Minibinder variants against a uracil-DNA glycosylase-like protein

The starting design is a 75-residue, three-helix minibinder that rests mainly its first and third helices on the target, a uracil-DNA glycosylase-like domain-containing protein from Alphaproteobacteria.

Target sequence: MTDRELKKYKEELEKECKKNVPNFCKYASSKNAKILALLQDPGNSGAEDTRTCTVWENNDDTSKNQLKYIKKYKLDKKKEEILFWNFYGSFDLQMKNMKEKENIFWLKQTEKLLDLCPNVKVIIIFGTDAWHGMYYFKLKKKIYIIPSPHPSRRGMLQRDADARLDNAWKSAAKLILD

Starting design: DEDEEELDEELMERMKKLFKAMEEAETEEELEAAYEELVELLRNDMPFTEEQFEIAVENLKIFFDWMIDILEKNE

Binder helix 1 lies against target Trp131, Met134 and Arg164. Helix 3 runs from target Phe137 along the Tyr144 to Pro147 strand to the helix bearing Arg164 and Asn167. Throughout, residues numbered up to 75 are the binder's and higher ones the target's.

All complexes here are modeled, and all binding outcomes are predictions rather than measurements. Each variant is made from and compared with the template, the best design so far.

Predicted binding strength for Lys16Trp seems level with the template, which stays as it is. In helix 1, lysine forms a salt bridge with target Asp129 and leans on Trp131, whereas tryptophan lies against Asp129 and Ala130. Binder Asn59 also gains a hydrogen bond to the Ile143 backbone. The new contacts may offset the lost charge pair.

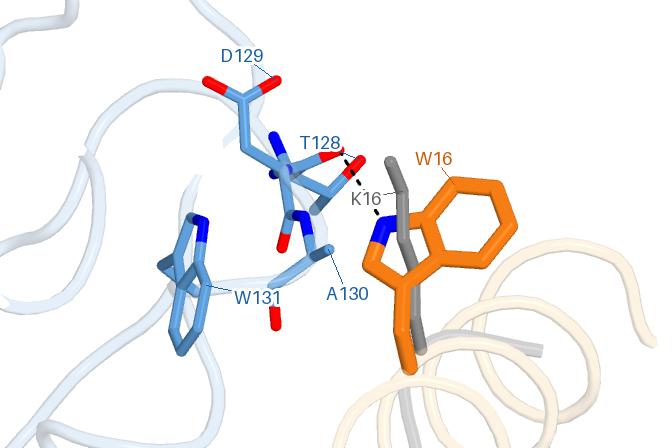
Lys16Trp, with the old side chain gray, the new one orange, and target Asp129, Ala130 and Trp131 blue. In every panel, a dashed line is a polar contact in that particular model; a bond that most other predictions lack is treated as absent in the text.

For the binder carrying Trp66Met, predicted association is favored over the template. The helix 3 tryptophan contacts target Ile146, Asn167 and Ala168 and hydrogen bonds to Ser171. Methionine keeps all but Ser171, and binder Glu24 gains a backbone hydrogen bond to Arg159. A flexible nonpolar chain may fit here more easily than a rigid ring. This becomes the template.

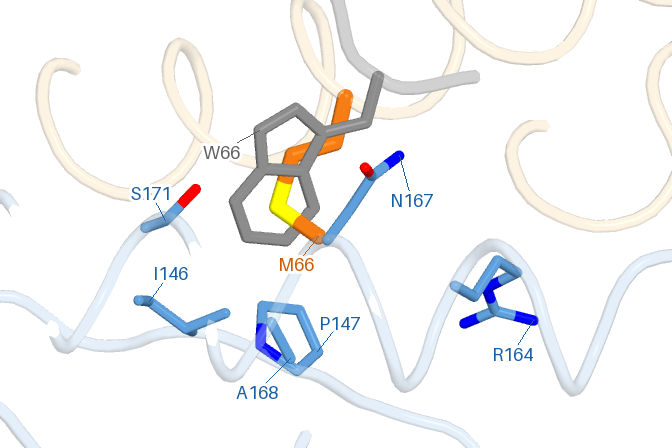
Trp66Met beside target Ile146, Asn167, Ala168 and Ser171.

The predicted effect of Ile70Glu is strongly unfavorable, and it is dropped. Isoleucine, late in helix 3, rests on target Asp160, Ala163 and Arg164. The variant cannot be placed reliably, so its contacts are unknown, but losing nonpolar surface and bringing a negative charge near Asp160 are plausible costs.

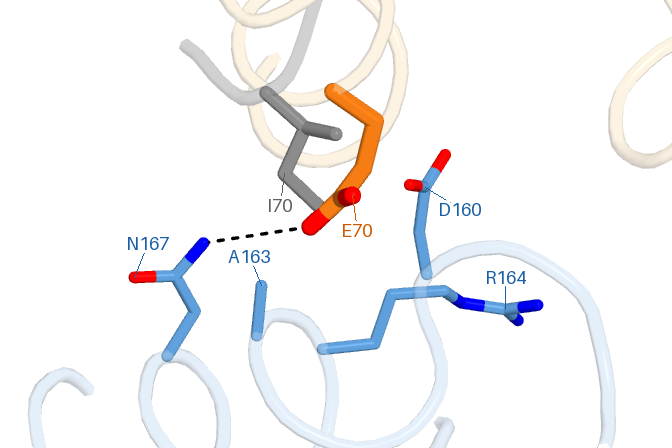
Ile70Glu with target Asp160, Ala163 and Arg164.

When Ile55Gln is introduced, modeled binding improves. Isoleucine in helix 3 leans on target Lys142, while glutamine hydrogen bonds to the Ile143 backbone. An amide seems to suit this accessible stretch of main chain, and the replacement is kept.

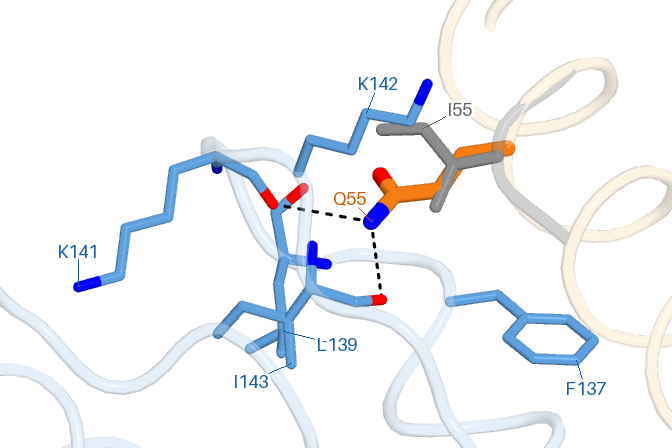
Ile55Gln near target Phe137, Lys142 and Ile143.

Predicted binding strength for Met67Phe is far lower than for the template. The helix 3 methionine lies against target Arg164, which phenylalanine only grazes. The stiff ring may be unable to follow the arginine side chain, though that alone hardly explains so large a drop. Methionine stays.

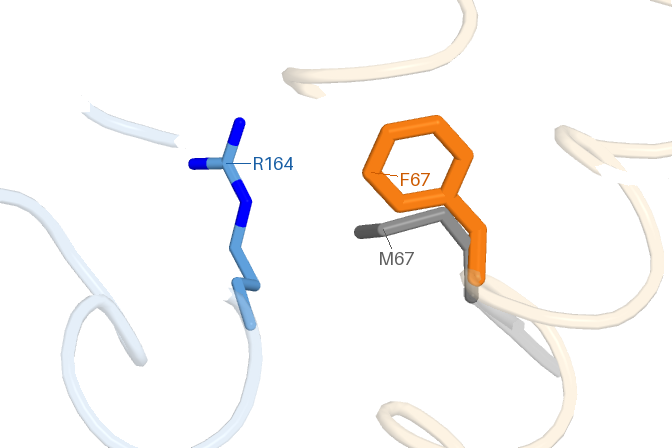
Met67Phe beside target Arg164.

With Glu24Asp, computed association is on par with the template, which is retained. Both residues, at the end of helix 1, hydrogen bond to target Arg159 through their backbone, so side-chain length probably matters little. Binder Glu9 adds a contact with Glu100, to no evident benefit.

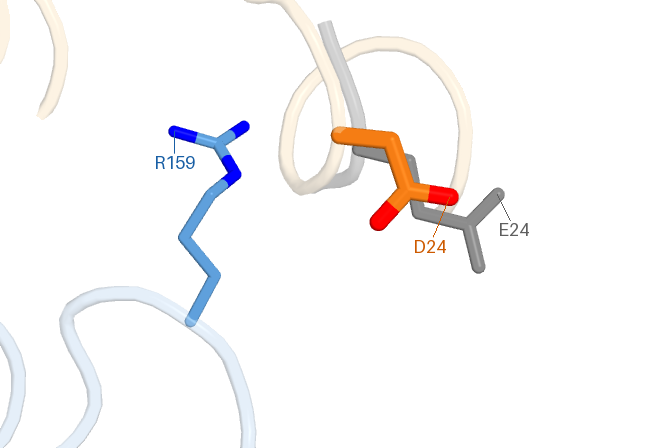
Glu24Asp beside target Arg159.

Asn59His+Phe63Trp is predicted to be strongly unfavorable and is discarded. In helix 3, histidine hydrogen bonds to the target backbone at Ile143, giving up asparagine's bond to Ile145. Tryptophan, like phenylalanine, covers Pro147, and binder Leu42 and Phe48 gain contact with Tyr135. The larger side chains may crowd the strand, but neither can be blamed alone.

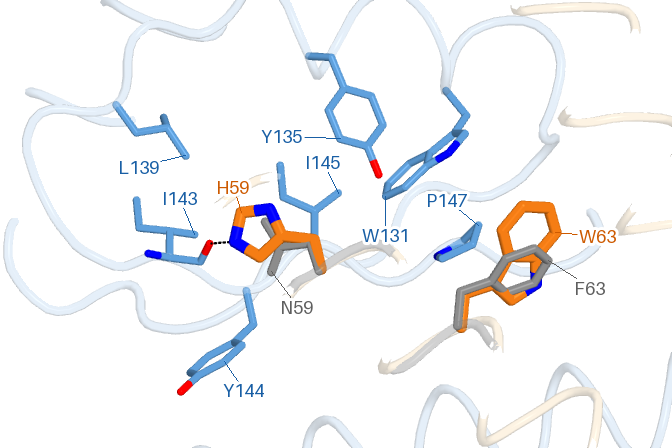
Asn59His+Phe63Trp along target Ile143, Tyr144, Ile145 and Pro147.

When Phe63Thr enters the template, predicted binding declines. Threonine still meets target Pro147, but binder Met66 loses Ala168 and Met67 loses Arg164, while Glu23 gains Thr128. An aromatic ring against proline may help seat the rest of helix 3. Phenylalanine stays.

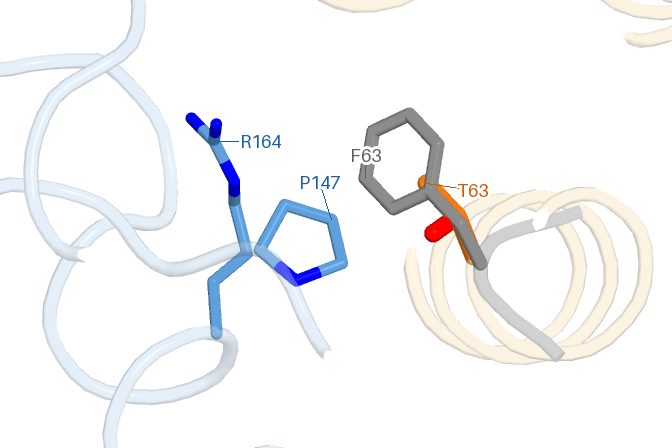
Phe63Thr with target Pro147 and Arg164.

Modeled binding strength for Met12Trp+Glu58Val seems level with the template. In helix 1, methionine only brushes target Glu100, whereas tryptophan reaches Asn103, Leu107, Gly133 and Tyr136 and hydrogen bonds to His132. In helix 3, valine keeps glutamate's contact with Tyr144 but loses its salt bridge to Lys142. Gain and loss may cancel, and neither replacement is carried forward.

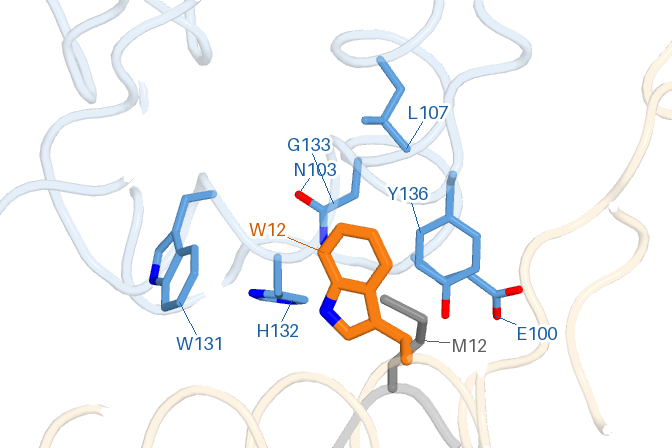
Met12Trp among target Asn103, Leu107, His132 and Tyr136.

For Glu4Tyr+Glu6Phe, predicted association is favored over the template, and both are kept. In the N-terminal loop, Glu4 scarcely reaches target Lys108 and Glu6 has no lasting partner. Tyr4 lies on Ile104 and Leu107 and hydrogen bonds to Glu111, a site suited to a ring with a hydroxyl. Phe6 just brushes Tyr136, and binder Gln55 gains Leu139. The contacts point toward tyrosine, but its contribution is not isolated.

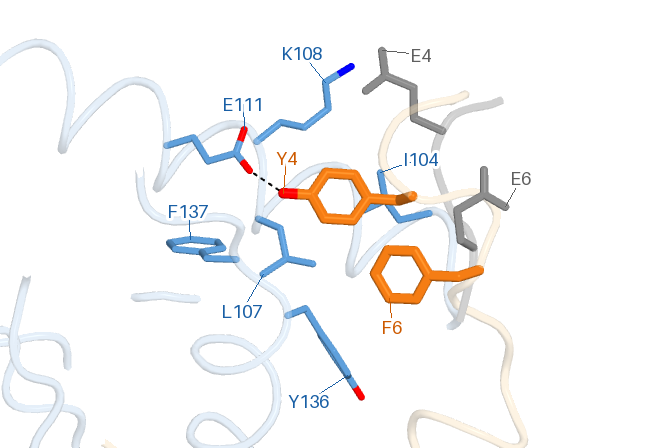
Glu4Tyr+Glu6Phe near target Ile104, Leu107, Glu111 and Tyr136.

The computed effect of Asn59Ser+Ile62Leu is favorable for binding. In the template, Asn59 hydrogen bonds to the target backbone at Ile143 and Ile145. Serine keeps the Ile145 bond and sits against Phe137 and Tyr144. Ile62 rests on Tyr144, whereas leucine only skims Tyr144, Ile146 and Leu175. The binder shifts, bringing Phe6 and Leu7 onto Tyr135 and Met15 onto Trp131 at the expense of contacts with Tyr136 and His132. This reseating may explain more than the local contacts do. The pair joins the template.

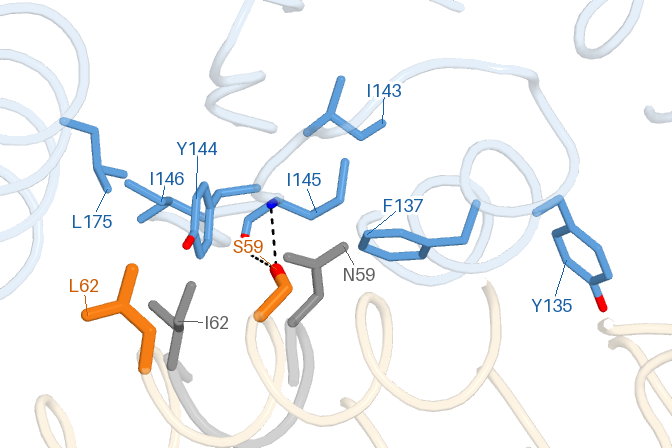
Asn59Ser+Ile62Leu along target Phe137, Tyr144, Ile145 and Ile146.

When Asp3Pro+Leu7Ile is introduced, predicted binding declines, and the pair is dropped. Either residue at position 3 hardly reaches target Lys138. Residue 7 moves from Tyr135 to Ile104 and Tyr136. Despite gains elsewhere, binder Phe6 also loses Tyr135, Met15 loses Met134, and Glu9 loses its bond to the Glu100 backbone. Proline's rigidity or isoleucine's branching may rearrange the loop.

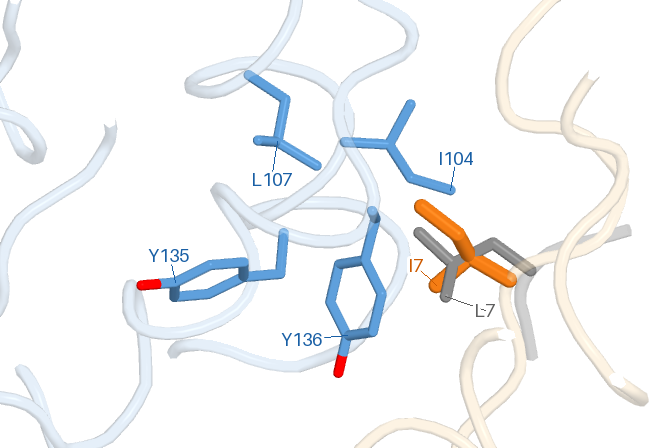
Leu7Ile near target Ile104, Tyr135 and Tyr136.

Predicted binding strength for Phe19His+Gln52Asn is far lower than for the template. In helix 1, Phe19 sits among target Trp131, Met134 and Pro147, whereas the more polar histidine hydrogen bonds to Tyr135. In helix 3, Gln52 contacts Phe137 and bonds to the Lys138 backbone, while the shorter asparagine finds no stable partner. The binder shifts as well. Either loss could be responsible, and neither replacement is kept.

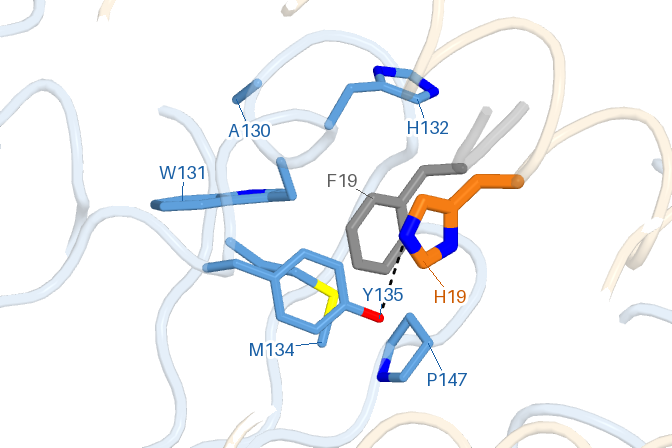
Phe19His with target Trp131, Met134, Tyr135 and Pro147.

With Glu24Asp, now tried on the updated template, modeled association is again on par. The backbone hydrogen bond to target Arg159 persists with either acidic side chain, and glutamate stays.

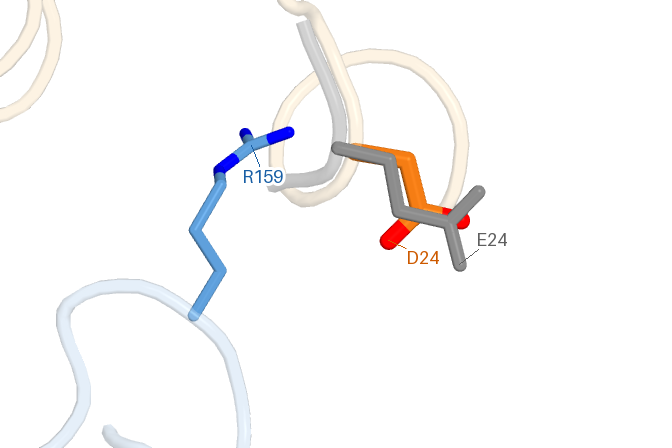
Glu24Asp next to target Arg159.

The predicted effect of Glu36Asp is neutral. Neither residue at this helix 2 position makes lasting contact with the target, which probably explains the indifference. The template is unchanged.

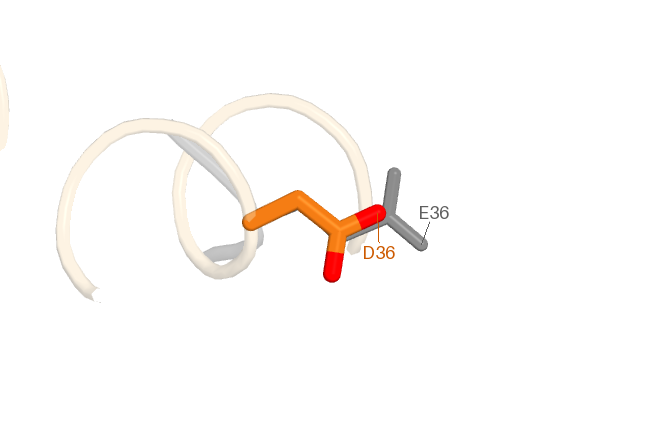
Glu36Asp, with no target residue near enough to draw.

The best design overall carries Glu4Tyr+Glu6Phe+Ile55Gln+Asn59Ser+Ile62Leu+Trp66Met. It is predicted to bind far better than the starting design, and its interface is modeled with confidence.

Final design: DEDYEFLDEELMERMKKLFKAMEEAETEEELEAAYEELVELLRNDMPFTEEQFEQAVESLKLFFDMMIDILEKNE

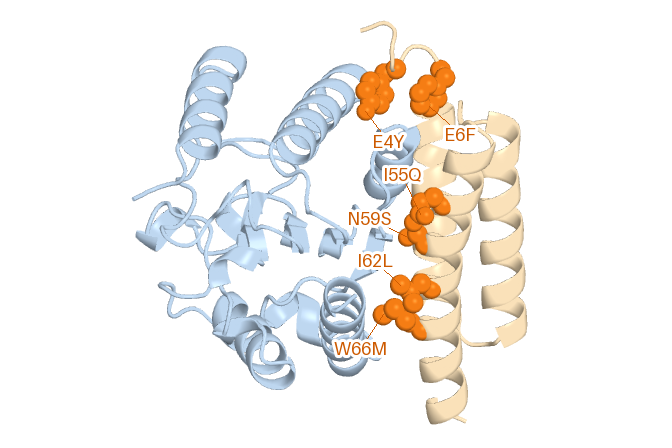
The final complex, with the target pale blue, the binder pale orange and the replaced side chains as orange spheres.

The predictions favor a binder that covers the target's nonpolar patches and hydrogen bonds to its accessible backbone. Binder Met15 and Phe19 cover target Trp131 and Met134, Phe63 covers Pro147, and Phe6 and Leu7 meet Tyr135. Tyr4 offers a ring to Ile104 and Leu107 and a hydrogen bond to Glu111. Neutral polar side chains, Gln52, Gln55 and Ser59, reach the target backbone at Lys138, Ile143 and Ile145. Toward target Arg164 and Asn167, the models prefer flexible methionines at 66 and 67 and a nonpolar residue at 70.

They disfavor an acid at 70, bulky rings at 66 and 67, and a small polar residue at 63. Also disfavored, though tested only as pairs, are enlarging 59 and 63, combining Pro3 with Ile7, and making 19 polar while shortening 52. Exchanging one acid for another at 24 or 36 makes little predicted difference.